# Designing a helical minibinder against RecX

Arginine and lysine make a protein surface awkward to bind: their long hydrocarbon stems offer something to pack against, but each ends in a mobile, well-hydrated positive charge. The site considered here, on the regulatory protein RecX from Aestuariibacter, mixes these residues with histidines, small polar side chains and a little exposed hydrophobic surface. A binder has to fit that surface while paying for the water it displaces.

Target sequence: MSESPSENDRKIITHAITHLLSRREHSQKELLQKLLAKGHSQALCEEQIEKFVERNIQSNLRFAESLIRSKVSKGQGELRALNALREHGVSDNDIQTAMYEVAPDWFALASQVRQKKYGANIPDDWSTKQKQSRFLQYRGFTLEQIRFAFQRES

Starting binder, 92 residues: MSREERNDELLRLVLRASQRMRRALRRLRRARRRGGRSRRLIRELLEAIIAFREALKEALDEGVITREFYEKGMRSLREARREVAEAIEEED

Backbone model:
């Protein structure tokens, strides 16, 4: 006996979400965008995503934790992580919780990224410090984290 | 670490990730047969699938495993993914 068109669509969407989540964590917004791009009905996509959310199979919190870890591993700073999480529609509460759980040491990371790019020596001249600071700003570090990256003592 | 030590470690990672995925799959299958709720087991299998895919990809890129080994691993991974999707459908 054949299934209704809606029942078939729900199964296809369930398999599509499962496929995406089998690759990595995804935000709800990212799941919806990818499913809509494949031509699925928005109403059915939202319905199925909500089932994954209710069952805790999809989690914006876990997505946030995964994204923060990815930014750290790539030497990208706190501001880039925050901007990316907000662009994915992650709530401020989930961002705060994820930052607390991952507990990234953004200050140490800024120092490591500077040293990897320029070496351990702390430059004396203003021009060199400005160049290195602009690079660290581009990587998404805060001004306090950048100042810390120019300090030698622990 | 030497290249040989890194290659050995990467192969061990692939084998451990494969074992982890197989164990998670067996647990999910048992839970499905008993009709119990399986949300934690679904999450555990998804995490194991992610880890195995990453290990397979890295090992292939580094030349530690053959293309044939990679493809066999991906077939096992797709089987596990289908089990997840079916378990989710059963909770509807």
């Amino acid at each position: 006996m054949s299934e209704s068109p809606s029942e078939n669509d729900r199964k296809i969407i369930t398999h599509a979400i499962t496929h995406l989540l089998s690759r990595r964590e995804h935000s709800q917004k990212e799941l919806l965008q990818k499913l809509l791009a494949k031509g699925h009905s928005q109403a059915l996509c939202e319905e199925q995503i909500e089932k994954f959310v209710e069952r805790n199979i999809q989690s914006n919190l876990r997505f946030a934790e995964s994204l923060i870890r990815s930014k750290v591993s790539k030497g990208q700073g706190e501001l880039r992580a925050l901007n990316a999480l907000r662009e994915h529609g992650v709530s401020d509460n989930d961002i705060q919780t994820a930052m607390y759980e991952v507990a990234p040491d953004w200050f140490a990371l800024a120092s490591q990224v500077r040293q990897k790019k320029y070496g351990a020596n702390i430059p004396d001249d203003w021009s060199t410090k400005q160049k290195q600071s602009r690079f660290l700003q581009y990587r998404g570090f805060t001004l306090e984290q950048i100042r810390f990256a120019f300090q030698r003592e622990s | 670490m030497s290249r040989e030590e890194r290659n050995d470690e990467l192969l061990r990672l692939v084998l451990r990730a494969s074992q982890r995925m197989r164990r998670a799959l067996r647990r999910l299958r048992r839970a499905r047969r008993r009709g119990g709720r399986s949300r934690r087991l679904i999450r555990e299998l998804l995490e194991a699938i992610i880890a195995f895919r990453e290990a397979l990809k890295e090992a292939l890129d580094e030349g530690v495993i053959t293309r044939e080994f990679y493809e066999k691993g991906m077939r096992s991974l797709r089987e596990a993914r289908r089990e997840v999707a079916e378990a989710i459908e059963e909770e509807d």

No laboratory test stands behind the structures or binding effects described here, all of which came from a structure prediction model.

The starting minibinder met RecX with its second and third helices. Helix 2 ran past target residues S22 to R24 and R55 to I57. Helix 3 lay along the target helix bearing K11, T14, H15, T18 and H19, and its tip reached F52 and R55. Each step made one swap in the running best and was compared with it.

## The surface around target S22

R81A, in binder helix 3, was predicted to bind more tightly than the starting design. The arginine had rested against target T18, H19 and S22 and formed a hydrogen bond with H19, whereas alanine only grazed T18 and S22. Lost contact therefore did not explain the result. Holding a long, charged side chain against this basic site may have cost more than its interactions returned. The R81A design became the running best.

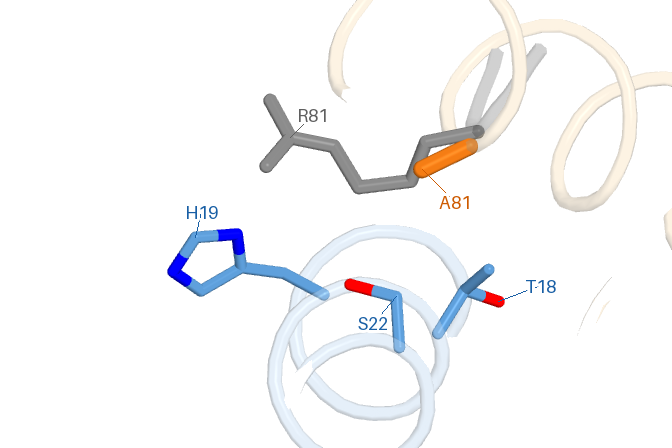
R81A beside target T18, H19 and S22, with the old side chain in gray, the new one in orange and target residues in blue, as in the other close-ups. In every panel, a dashed line is a polar contact in that particular model; some don't hold up in repeat predictions, and the text doesn't count them.

With R53Y, in helix 2, predicted affinity fell sharply. Binder R53 had hydrogen-bonded to both the side chain and the backbone of target S22, and had lain against R23 despite their matching charges. The tyrosine variant could not be placed on the target reliably, so its contacts were unknown. A rigid ring may have been unable to follow the path of a flexible polar chain. The swap was dropped.

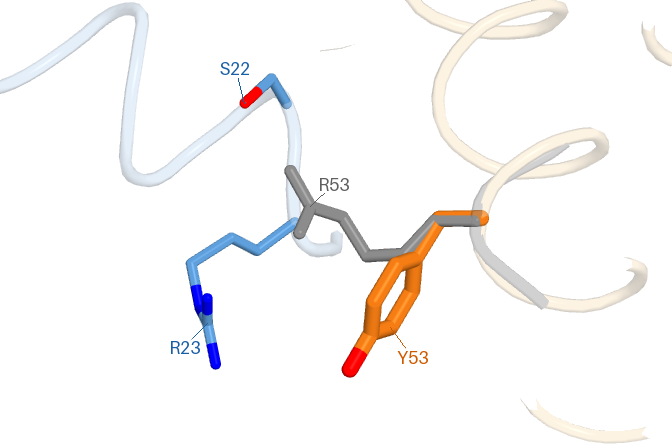
R53Y near target S22 and R23, with the variant superimposed on the earlier design's pose.

## The C-terminal end of helix 3

E89Y left predicted affinity about where it was. The binder's glutamate had leaned on target K11 and made a hydrogen bond to H15. Tyrosine kept the K11 contact and hydrogen-bonded to target E7 instead, while binder D92 picked up contact with target K51. The new interactions seem to have roughly compensated for the old one, and E89 stayed in the running best.

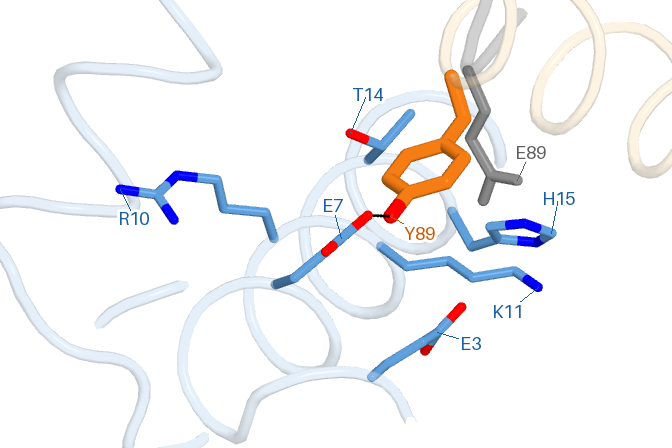
E89Y with target E7, K11, T14 and H15 among the surrounding residues.

The predicted effect of I88H was negative. Binder I88 had sat against target T14, F52 and I57, the most hydrophobic part of the site, with a backbone hydrogen bond to R55. Histidine kept that bond and the F52 contact, added a further hydrogen bond to R55, and lay against K51 and R55 in place of T14 and I57. A polar ring was probably a poorer partner for this patch than an aliphatic chain, even with the extra bond. Isoleucine was retained.

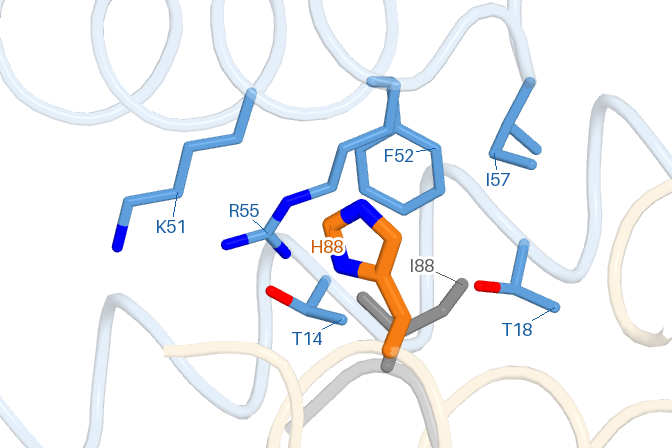
I88H among target T14, T18, K51, F52, R55 and I57.

E91K brought a large predicted loss. Binder E91 had made only glancing contact with target R55, and the lysine made no lasting contact with the target, so direct interactions explained little. Charge acts over a distance, however, and turning a negative group into a positive one near R55 plausibly introduced repulsion. The swap was not kept.

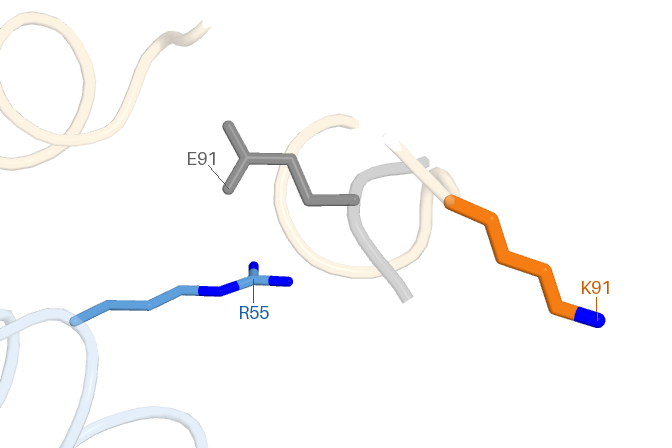
E91K beside target R55.

For I88L, the predicted effect was roughly neutral. Leucine lay against target F52 and R55, giving up isoleucine's contacts with T14 and I57 and the backbone hydrogen bond. Elsewhere, binder E91 formed a salt bridge with R55, and binder R53 lost its bond to the backbone of target S22. Leucine and histidine had both let go of T14 and I57, yet only histidine was predicted to weaken binding, which suggested that nonpolar character mattered more here than those particular contacts. The running best kept I88.

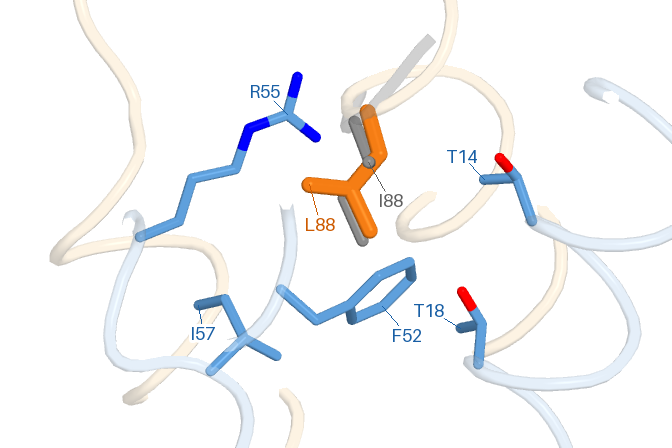
I88L with target T14, T18, F52, R55 and I57.

A85T was predicted to bind far more weakly. The binder's alanine had fitted against target H15 and T18. Threonine touched only H15, and the hydrogen bond from binder E89 to H15 disappeared. The likely reason was lack of room: a side chain that branches right next to the backbone can disturb two closely set helices, and threonine also favors a helix less than alanine does. A85 remained.

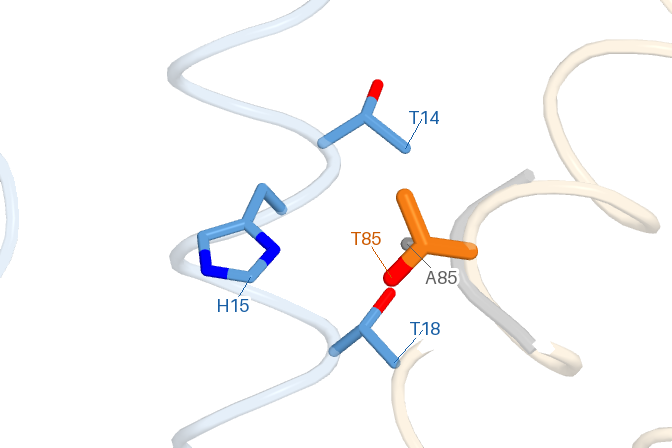
A85T facing target T14, H15 and T18.

## The middle of helix 2

Predicted affinity dropped steeply with R43K. Binder R43 had lain across target N56 and I57, close to the like charge of R62. With lysine, the modelled complex was too uncertain for its contacts to be read. Because the swap preserved the positive charge, the result pointed to something else about arginine, perhaps its reach or its flat guanidinium group, which can lie against a surface and donate hydrogen bonds in several directions. The swap was discarded.

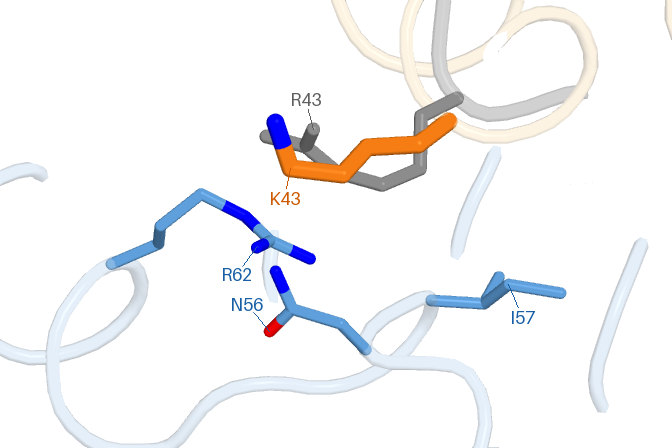
R43K near target N56, I57 and R62.

L46Y gave a predicted loss. The binder's leucine had rested on target S22, while tyrosine reached L21 and I57 and hydrogen-bonded to the L21 backbone. The interface shifted around it. Binder R53 gained interactions with target L21, R24 and E25, including a salt bridge to the last, but binder I42 came away from I57 and binder I49 from S22. The larger ring apparently pushed helix 2 into a less favorable position, which the new polar bonds did not make up for. Leucine stayed.

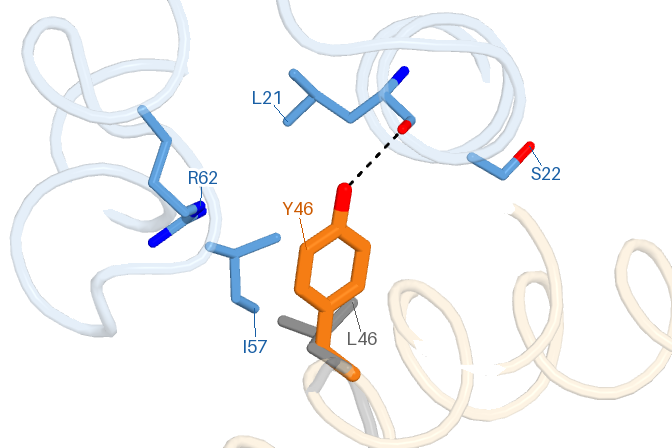
L46Y with target L21, S22, I57 and R62, the old binder superimposed on the new pose.

R43A had a strongly negative predicted effect. Alanine removed the long side chain that had covered target N56 and I57, and this variant also lacked a dependable binding pose. Any relief from removing a positive charge near target R62 was evidently not enough. Together with the lysine result, this suggested that arginine itself helped to seat helix 2, and R43 was kept.

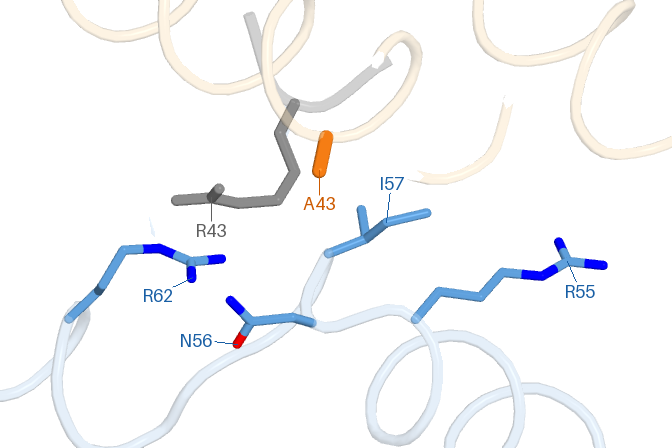
R43A near target R55, N56, I57 and R62.

## Helix 3 along the K11 to H19 helix of the target

R78E produced a predicted gain. Neither the arginine nor the glutamate at this binder position made persistent contact with RecX, so the contacts offered no explanation. Making the arginine-rich binder less positive may have eased long-range repulsion from the site, or the swap may have acted on the binder's own helix. It was carried forward, making R78E/R81A the running best.

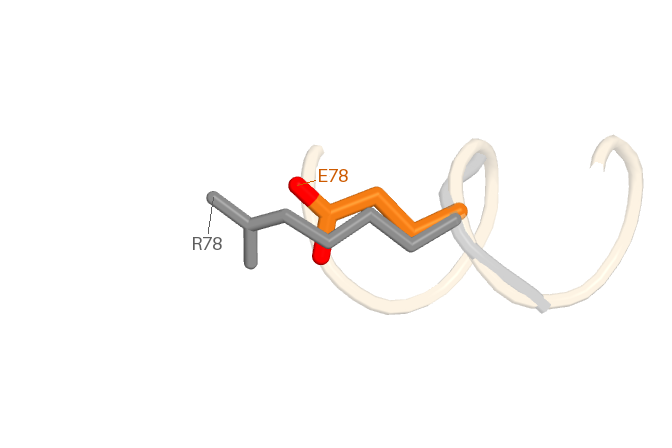
R78E on binder helix 3, with no target residue close enough to be drawn.

Predicted affinity fell with E89A. The glutamate had lain against target K11 and hydrogen-bonded to H15, and alanine did neither, merely brushing T14. Tyrosine had also given up the H15 bond, but had kept K11 and found another partner. Alanine was presumably too short to offer any such compensation, and it was not adopted.

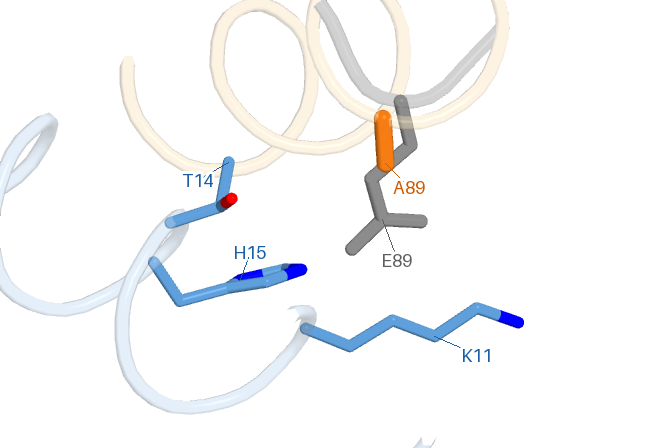
E89A with target K11, T14 and H15.

V84A was predicted to bind more tightly. The binder's valine had pressed against target T18, which alanine only just reached. Binder I88 now made contact with T18, while binder R43 lost contact with target N56. Trimming the branched side chain may have let helix 3 settle more comfortably against the target, and alanine's preference for helices could also have helped. The running best became R78E/R81A/V84A.

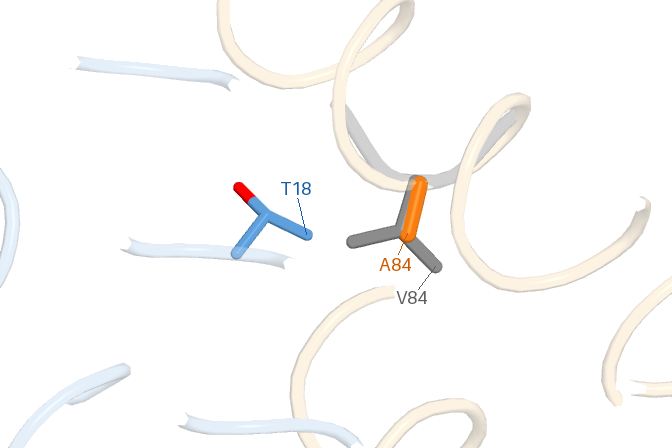
V84A beside target T18.

E89Q led to a predicted loss. Glutamine is nearly the same shape as glutamate but uncharged. It lay against target K11 and T14 and hydrogen-bonded to the K11 backbone, but the bond to H15 was gone, and binder E47 ended up near the like charge of target E25. The carboxylate probably suited the K11 and H15 pair better than an amide did. Negative charge was not essential, given the tyrosine result, although that larger residue had reached a partner in E7 that glutamine did not. E89 was retained.

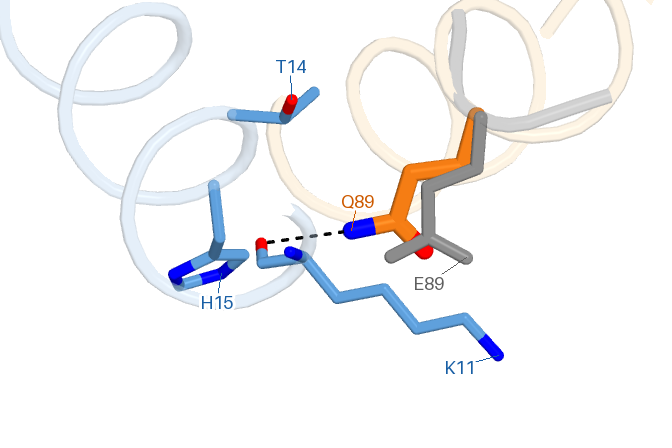
E89Q with target K11, T14 and H15.

## Around target R55 and R23

Predicted affinity rose with R39D, in helix 2. Binder R39 had rested against target R55, placing positive charges side by side. Aspartate kept the contact and formed a salt bridge with R55. Binder R43 also gained a hydrogen bond to the R55 backbone and settled against target N56 and I57. Replacing repulsion with attraction was the simplest explanation, possibly aided by the closer fit of R43. The swap joined the running best.

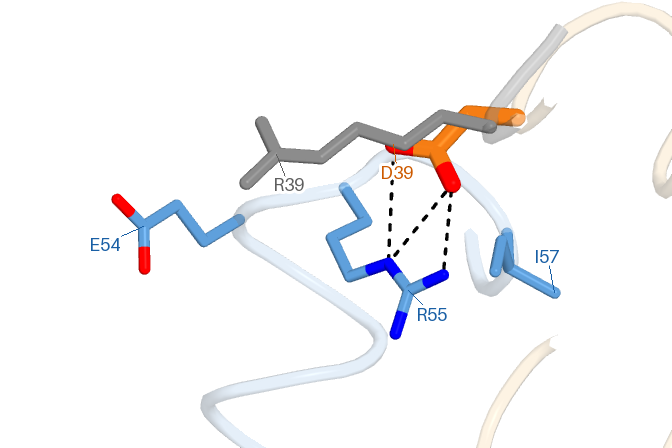
R39D with target E54, R55 and I57.

The I42K variant was predicted to bind more weakly. Binder I42 had made a hydrophobic contact with target I57. Lysine lost it and brought a positive charge close to target R55. Either change could have been responsible, and this step could not separate them. Isoleucine stayed.

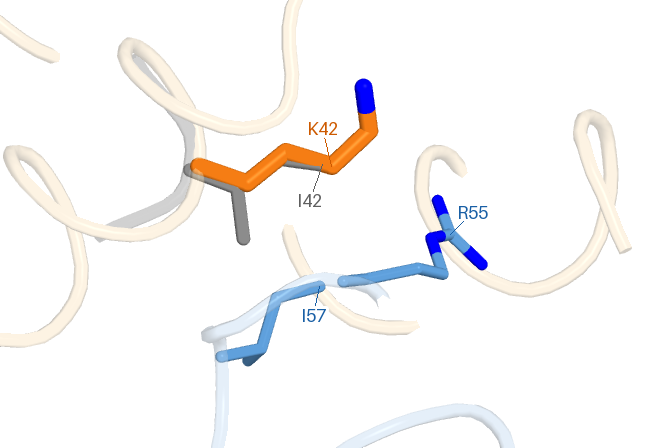
I42K near target R55 and I57.

R53Q made little predicted difference. The binder's arginine had hydrogen-bonded to target S22 and lain against the like-charged R23. Glutamine kept the R23 contact without the repulsion, and exchanged the S22 bond for hydrogen bonds to the side chain and backbone of R23. Set beside the tyrosine result, this suggested that the position needed a flexible hydrogen-bonding side chain, with charge being optional. The running best kept R53.

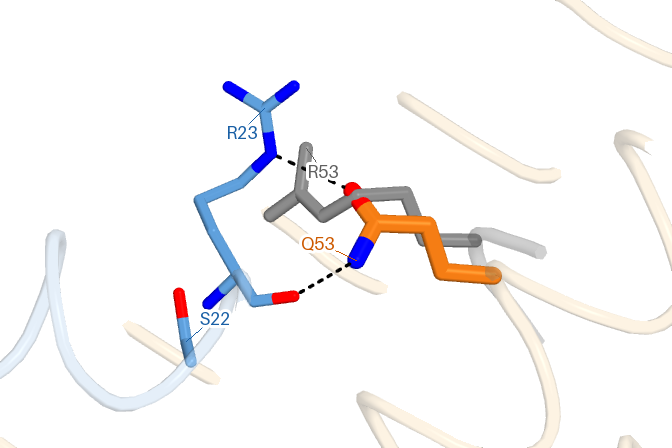
R53Q beside target S22 and R23.

With E91W, predicted affinity was essentially unchanged. In this design binder E91 formed a salt bridge with target R55, which tryptophan only skimmed. The bridge seemed dispensable, perhaps because binder D39 and D92 were also there to pair with R55. Although tried in an earlier design, lysine had been predicted to do much worse, so avoiding positive charge here probably mattered more than supplying an acid. The swap was not carried forward.

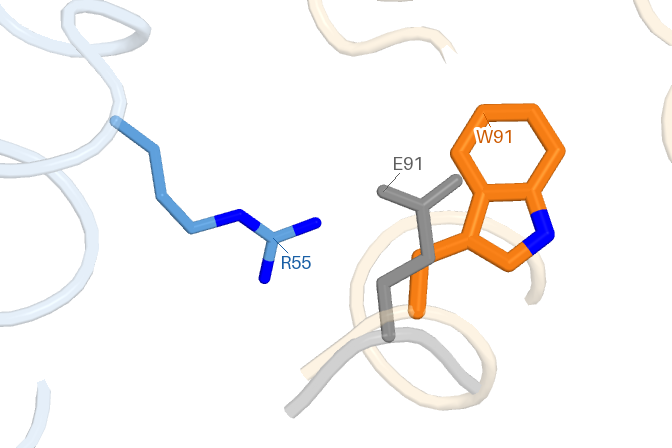
E91W beside target R55.

## The interface as a whole

The best design overall was R39D/R78E/R81A/V84A. It was predicted to bind far more tightly than the starting design, and its interface was modelled with confidence.

Final binder sequence: MSREERNDELLRLVLRASQRMRRALRRLRRARRRGGRSDRLIRELLEAIIAFREALKEALDEGVITREFYEKGMRSLEEAAREAAEAIEEED

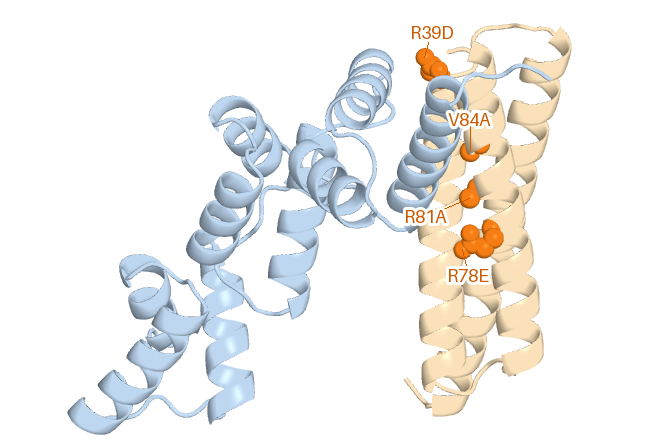
The final complex, with the target in pale blue, the binder in pale orange and the side chains that differ from the start as orange spheres.

On helix 2, the predictions favored arginine at binder position 43, across target N56 and I57, where neither lysine nor alanine could stand in. They also favored aliphatic side chains at 42 and 46, against target I57 and S22, and a flexible polar one, arginine or glutamine, at 53. Binder I49 and I50 added contact around S22 but were never varied.

On helix 3, the predictions favored alanine at 81, 84 and 85, along target H15, T18 and H19, and isoleucine or leucine at 88, against F52. At 89 they favored glutamate facing target K11 and H15, with tyrosine about equal. Target R55 was best served by acidic neighbors: aspartate at binder 39, joined in the final model by E91 and D92. Glutamate was also preferred to arginine at 78, outside the contact surface.

The things to avoid, by these predictions, were positive charge near target R55 at binder positions 39, 42 and 91, tyrosine at 46 or 53, a branched side chain at 84 or 85, a polar ring at 88, and alanine or glutamine at 89.